# Nanobody mutations at the interface with a NIPSNAP family protein

The target is a NIPSNAP family protein from Rhodobacterales.

Target sequence: MLTCIIQYQIAHHKRAQFQTYARMWGEAIPRNGAELRGYFAPHEGSATLGYGIYDIPSLAEYEAYRARLAQDPLARAAFDLARDEQLLIREDRTFLHRIDRA

Starting nanobody, numbered sequentially along the chain: EVQLVESGGGTVQPGGSLRLSCEVSGTFSYLLKMGWDRQAPGKQRELVATITVFGRPKYADSVKGRFAISRDKDKNTVYLEMNNLKPEDTAVYYCDVDAYSLKTGKRTRSWGQGTQVTVSS

The two are predicted to dock like this:
Amino acid sequence: MLTCIIQYQIAHHKRAQFQTYARMWGEAIPRNGAELRGYFAPHEGSATLGYGIYDIPSLAEYEAYRARLAQDPLARAAFDLARDEQLLIREDRTFLHRIDRA
Amino acid sequence: EVQLVESGGGTVQPGGSLRLSCEVSGTFSYLLKMGWDRQAPGKQRELVATITVFGRPKYADSVKGRFAISRDKDKNTVYLEMNNLKPEDTAVYYCDVDAYSLKTGKRTRSWGQGTQVTVSS
């Protein structure tokens, strides 16, 4: 089981757009086979740093998941929203494994 | 299902102004983009202006500086202010929307019936 952490640098004054973007991914991610842990918007500290976090069994499943997303009209709409609003300055994706508690 | 009701067309002299309105109603989960296309007799339909639901506009080069697109953020209504109108602006103007429905799982682009704008001396 892998955890994917997406770190977003949100463009200045685009928090409302990020909220819509995150809600769209809240539907698209689970229906394409990943376990969404959540989307997180800035609250205190950084004004522009947001996160999307989900679990997926393996990189092989991630590759299949990406293929399913490419055919999902909601995922496509989310990508279009981000482009048309110039929502994201930067997006960094990291795949991690959980270290279980003792 | 999305319904579009356009209004505001008419006949004006060159240099005149008109304001088009489009009220968008129906069932959708995400309204992504709204806009105006136009089609003159014997010509292909062309994009005039778009606006995102958060208010970011884009314009065709032929209308830049003369037309202004806007929306009422409390309503699903889009406007096109047309200033310094020219005979080449004569066309049927169509409101369009790009929307997604969680209920149907479909993304659709819809157009209204159109409203005539005529610029003549």

All structures and binding outcomes here are computed, and none has been tested by experiment.

## CDR1 and CDR3 along the target helices

The first mutant, Y30W with L102F, is predicted to bind far more weakly than the starting nanobody. Originally, binder Y30 rests against target T20, M24 and L74, and binder L102 against target E27. With larger rings at both positions, no reliable pose emerges. Crowding is plausible, though either mutation could be responsible.

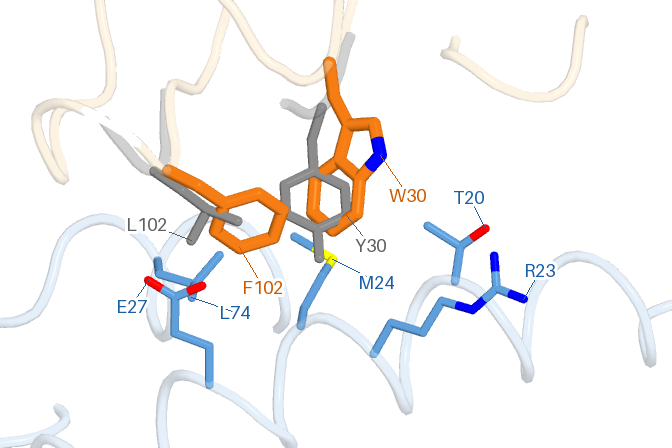
Y30W and L102F beside target T20, R23, M24, E27 and L74, with old side chains gray, new ones orange and target residues blue. Dashes in these pictures mark polar contacts in a single prediction; the description keeps to bonds found in a majority of the models.

Y30I with R107F also gives much weaker predicted binding, again without a dependable pose. Binder R107 normally lies against target A77 and forms a salt bridge with D80. Phenylalanine cannot supply that charge, and isoleucine lacks the broad ring of Y30. The starting nanobody remains the working design.

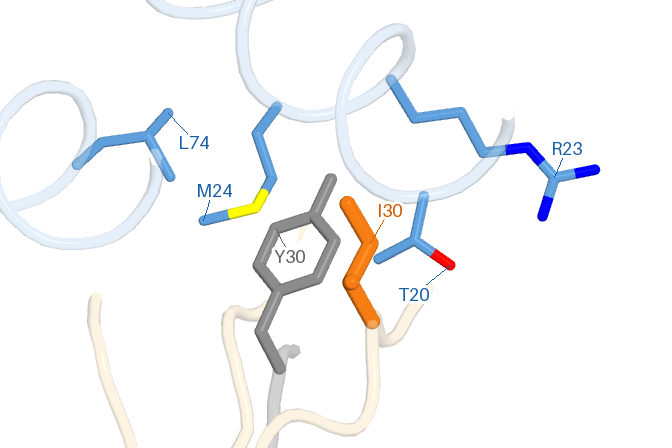
Y30I near target T20, R23, M24 and L74.

## CDR2 and CDR3 around the acidic residues

A mutant combining F28Y, R56M and L102S is predicted to bind more tightly and becomes the working design. Binder M56 gives up the arginine's hydrogen bonds to target Q86 and the D84 backbone, but keeps contact with E85 and removes a positive charge near target K14. Binder S102 hydrogen-bonds to target E27, where leucine only packed, and the backbone of binder F54 gains a hydrogen bond to E85. Position 28 makes no steady contact either way. Less repulsion and better polar pairing may both contribute.

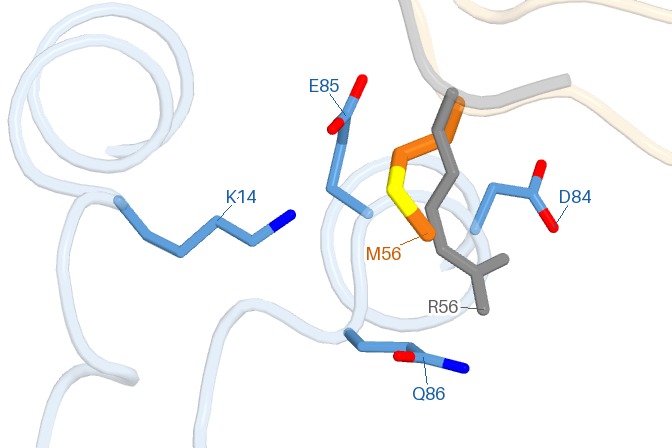
R56M among target K14, D84, E85 and Q86.

With Y30I and Y100I, predicted binding is far weaker than for the working design. Binder I30 retains only target M24, while I100 still meets target P73 and L74 but loses the tyrosine's hydrogen bond to R31. The nanobody shifts and finds new contacts, at the cost of the salt bridge from binder K33 to target D84 and the hydrogen bond from binder T52 to target E85. The tyrosines may therefore help set its orientation.

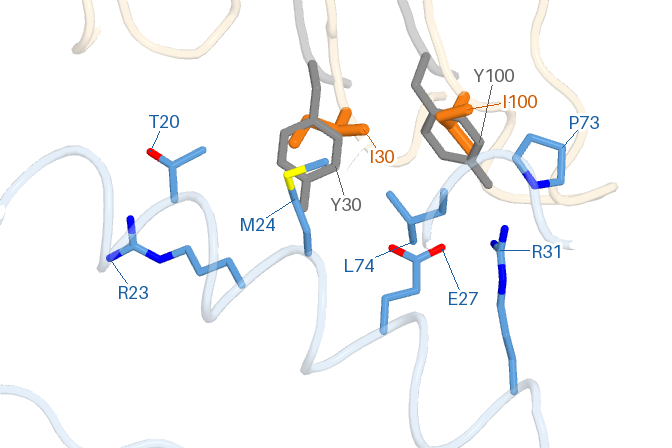
Y30I and Y100I with target T20, R23, M24, E27, R31, P73 and L74.

Predicted binding also falls sharply for G55V with S102D. Binder D102 forms a salt bridge with target R31, but replaces the hydrogen bond to E27 with a nearby like charge. Binder V55 loses glycine's marginal contact with target E85. Packing rearranges elsewhere, and the K33 bridge to target D84 disappears. Repulsion or reduced loop flexibility could outweigh the new ion pair.

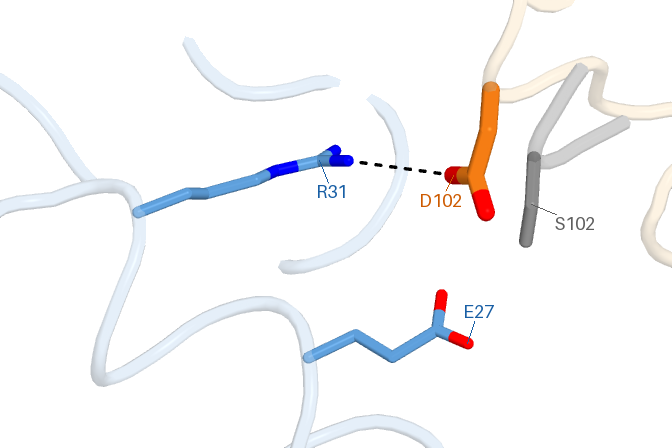
S102D with target E27 and R31.

The G55K and M56N mutant is expected to bind more weakly. Binder N56 trades packing on target E85 for a hydrogen bond to the D84 backbone, and K55 finds no stable partner. The backbone bond from binder F54 to E85 is lost, suggesting that the loop sits less well.

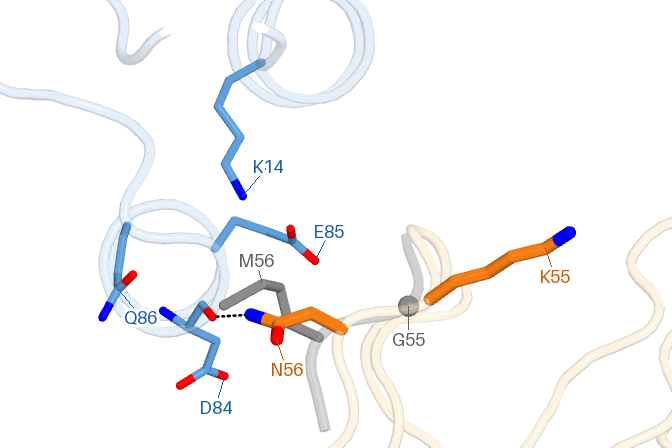
M56N and G55K near target K14, D84, E85 and Q86.

V53T together with R107Y leads to much weaker predicted binding and no trustworthy pose. Binder V53 only grazes target E85, and threonine is similar in size. Loss of the R107 salt bridge to target D80 is the likelier cause, although it is not tested alone.

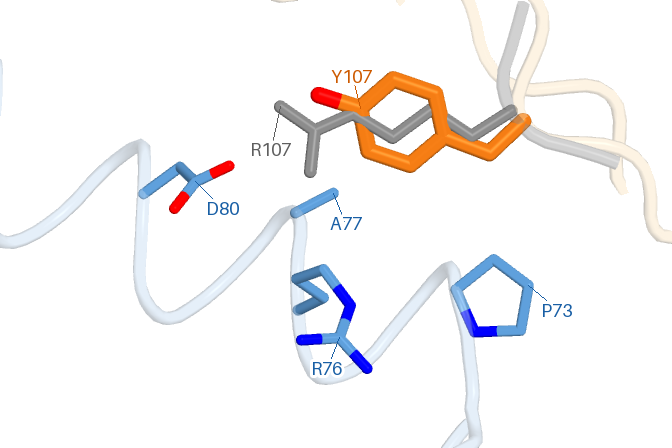
R107Y near target P73, R76, A77 and D80.

Pairing V53N with G105Q yields tighter predicted binding, and both mutations enter the working design. Binder N53 brushes target E85 as valine did, while Q105 adds a faint contact with target R31 to the one with P73. These small differences do not clearly explain the gain.

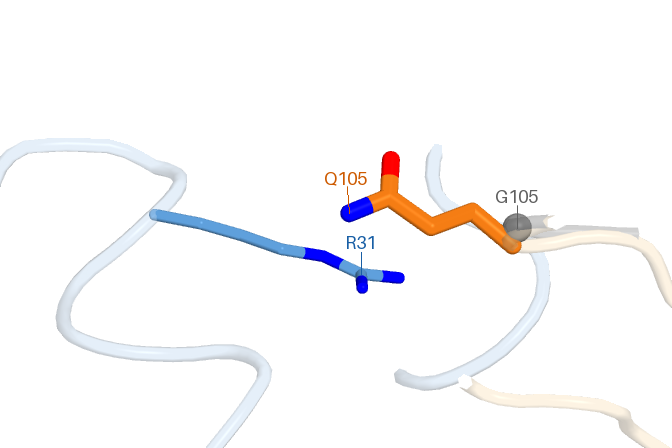
G105Q beside target R31.

## The central contacts and their neighbors

The L32F and T52I mutant is predicted to bind far more weakly, and its placement is uncertain. In the working design, binder L32 packs against target A77, and T52 lies on D84 and E85, hydrogen-bonding to the latter. Isoleucine removes a hydroxyl from this acidic patch, and phenylalanine may be too bulky beside A77.

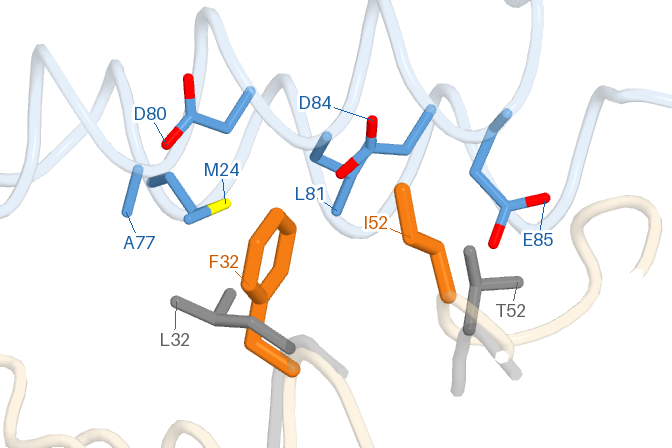
L32F and T52I, overlaid on the earlier design's pose, with target M24, A77, D80, L81, D84 and E85.

Combining Y30F, F54L and R107L likewise weakens predicted binding greatly and leaves no credible pose. Binder F54 ordinarily spreads across target A16, Q17, T20 and E85, a surface that leucine may cover less well. The Y30 hydroxyl and the R107 charge are removed too, so the effects cannot be separated.

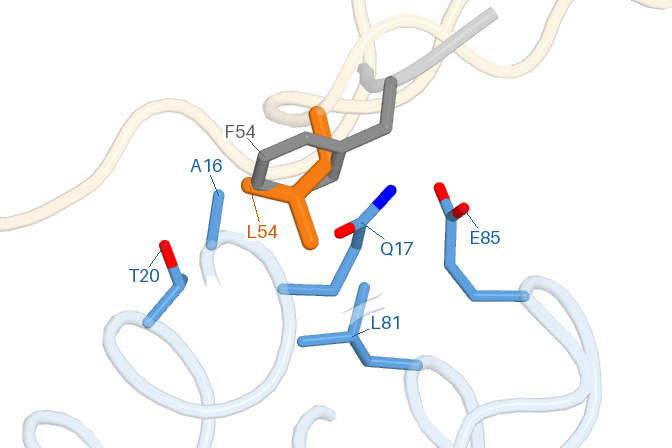
F54L with target A16, Q17, T20, L81 and E85.

For P57T with Q105R, the prediction is tighter binding, and this mutant becomes the working design. Binder R105 packs against target R31, which glutamine scarcely reached, despite their like charges. Position 57 has no lasting target contact before or after, but the backbone of binder N53 gains a hydrogen bond to target E85. Added packing or a loop adjustment after removal of proline could account for the improvement.

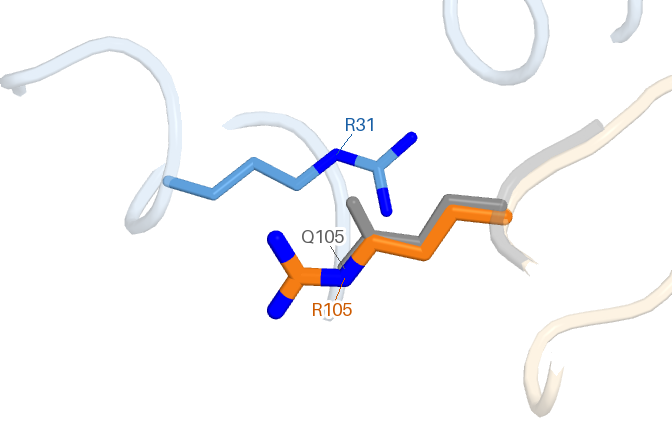
Q105R beside target R31.

A99V with S102T leaves predicted binding essentially unchanged. Binder T102 preserves the hydrogen bond to target E27 and adds some packing, while position 99 stays out of steady contact. Either small hydroxyl side chain appears to suit E27, and the working design keeps A99 and S102.

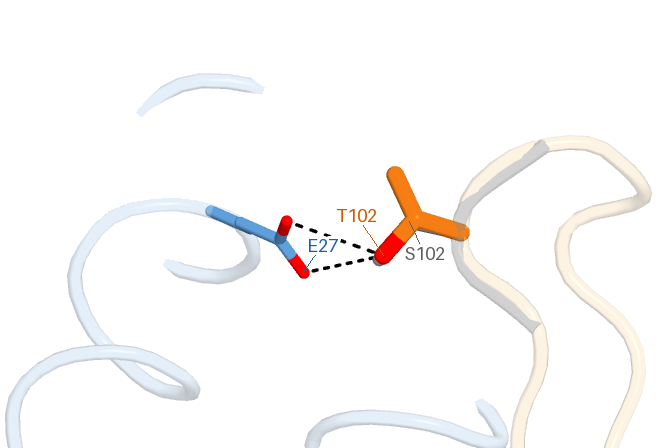
S102T beside target E27.

## The loops facing R31 and the D80–E85 stretch

Much weaker binding is predicted for Y100I with R107K, for which no convincing pose is found. Binder I100 cannot reproduce the tyrosine's hydrogen bond to target R31. K107 retains a positive charge but lacks the flat guanidinium group that pairs with target D80. Because Y100I also occurs in an earlier weakened mutant, lysine may not be the cause.

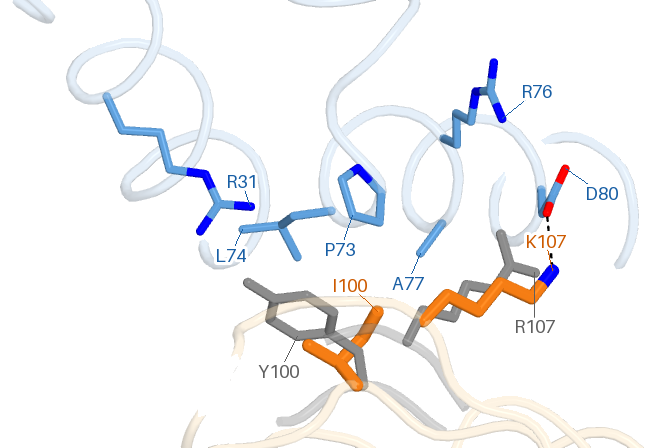
Y100I and R107K with target R31, P73, L74, R76, A77 and D80.

The mutant carrying F54R and R107T is also expected to bind far more weakly and has no well-defined pose. It replaces the binder's ring over target A16, Q17 and T20 with a flexible, charged chain and removes the salt bridge to target D80. Either loss could be enough.

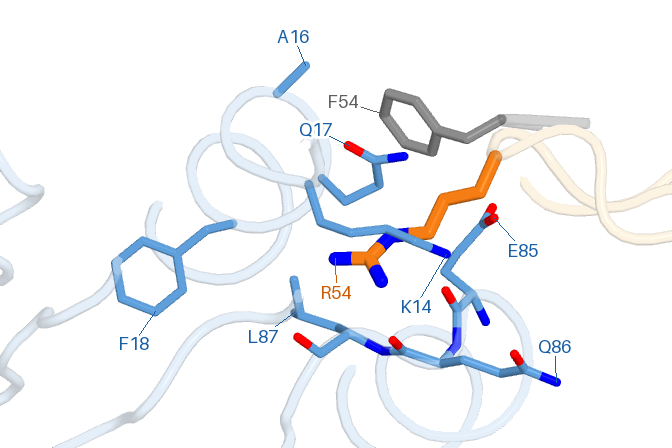
F54R, overlaid on the earlier design's pose, with target K14, A16, Q17, F18, E85, Q86 and L87.

N53T with R105G is predicted to bind more weakly. Binder T53 keeps the backbone hydrogen bond to target E85, whereas G105 loses the packing on target R31 and only skims P73. This suggests that the long side chain at 105 is useful, although T53 may contribute to the decline.

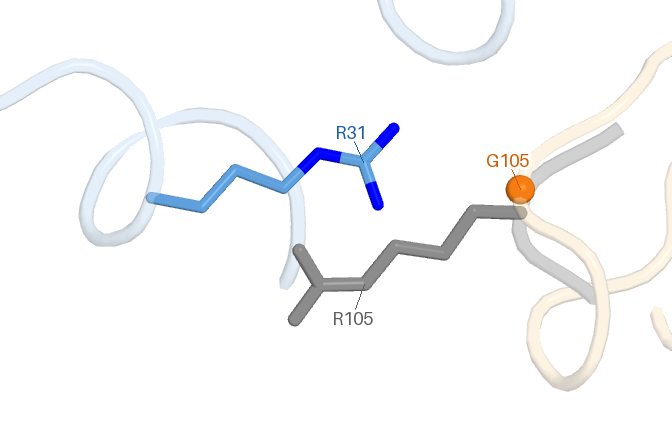
R105G beside target R31.

K33R and S102K together produce far weaker predicted binding. Binder K33 bridges to target D84 despite nearby R83, but R33 holds no steady contact. Binder K102 hardly reaches target E27, losing the serine's hydrogen bond, and the N53 backbone bond to target E85 also goes. Complementary charge seems insufficient without a geometric fit, and the working design is unchanged.

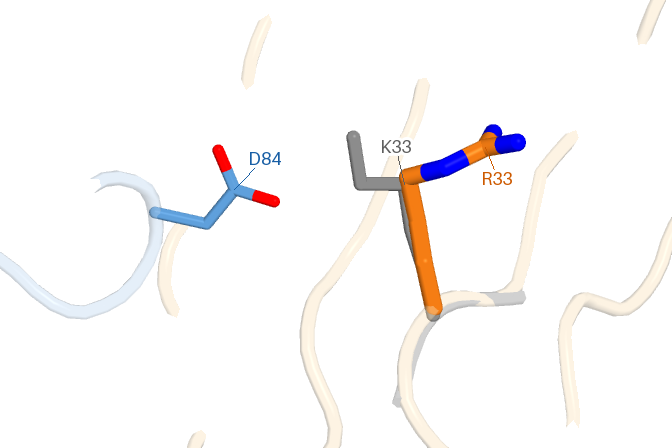
K33R beside target D84.

## The resulting complex

The best design carries F28Y, V53N, R56M, P57T, L102S and G105R, the last reached through glutamine. It has a confidently modelled interface and is predicted to bind far more tightly than the starting nanobody.

Final sequence: EVQLVESGGGTVQPGGSLRLSCEVSGTYSYLLKMGWDRQAPGKQRELVATITNFGMTKYADSVKGRFAISRDKDKNTVYLEMNNLKPEDTAVYYCDVDAYSSKTRKRTRSWGQGTQVTVSS

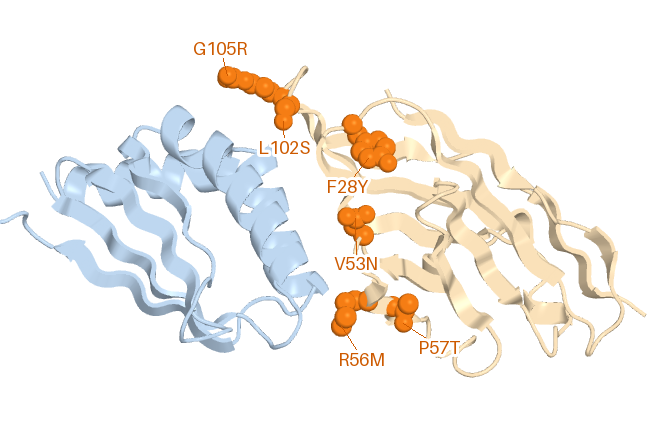
The whole final complex, with the target pale blue, the binder pale orange and side chains that differ from the start as orange spheres.

## What the target wants from a binder

The predictions favor aromatic binder residues against the target helices: Y30 on T20, M24 and L74, F54 on A16, Q17 and T20, and Y100 on P73 and L74 with a hydrogen bond to R31. Binder L32 adds aliphatic packing on target A77. The target's acidic residues call for well-placed partners, with binder R107 at D80, K33 at D84, and the T52 hydroxyl and the backbones of 53 and 54 at E85.

Around these positions, the predictions favor serine or threonine at binder 102 for target E27, uncharged methionine at 56 against target E85 and Q86, and a long side chain such as arginine at 105 against target R31.

Changes to avoid include replacing those aromatic residues, substituting K33, T52 or R107, enlarging L32 or G55, and placing a charged or aromatic residue at 102. Every mutant combines mutations, so these preferences are inferences, best supported at Y30 and R107, where varied replacements all accompany much weaker predicted binding.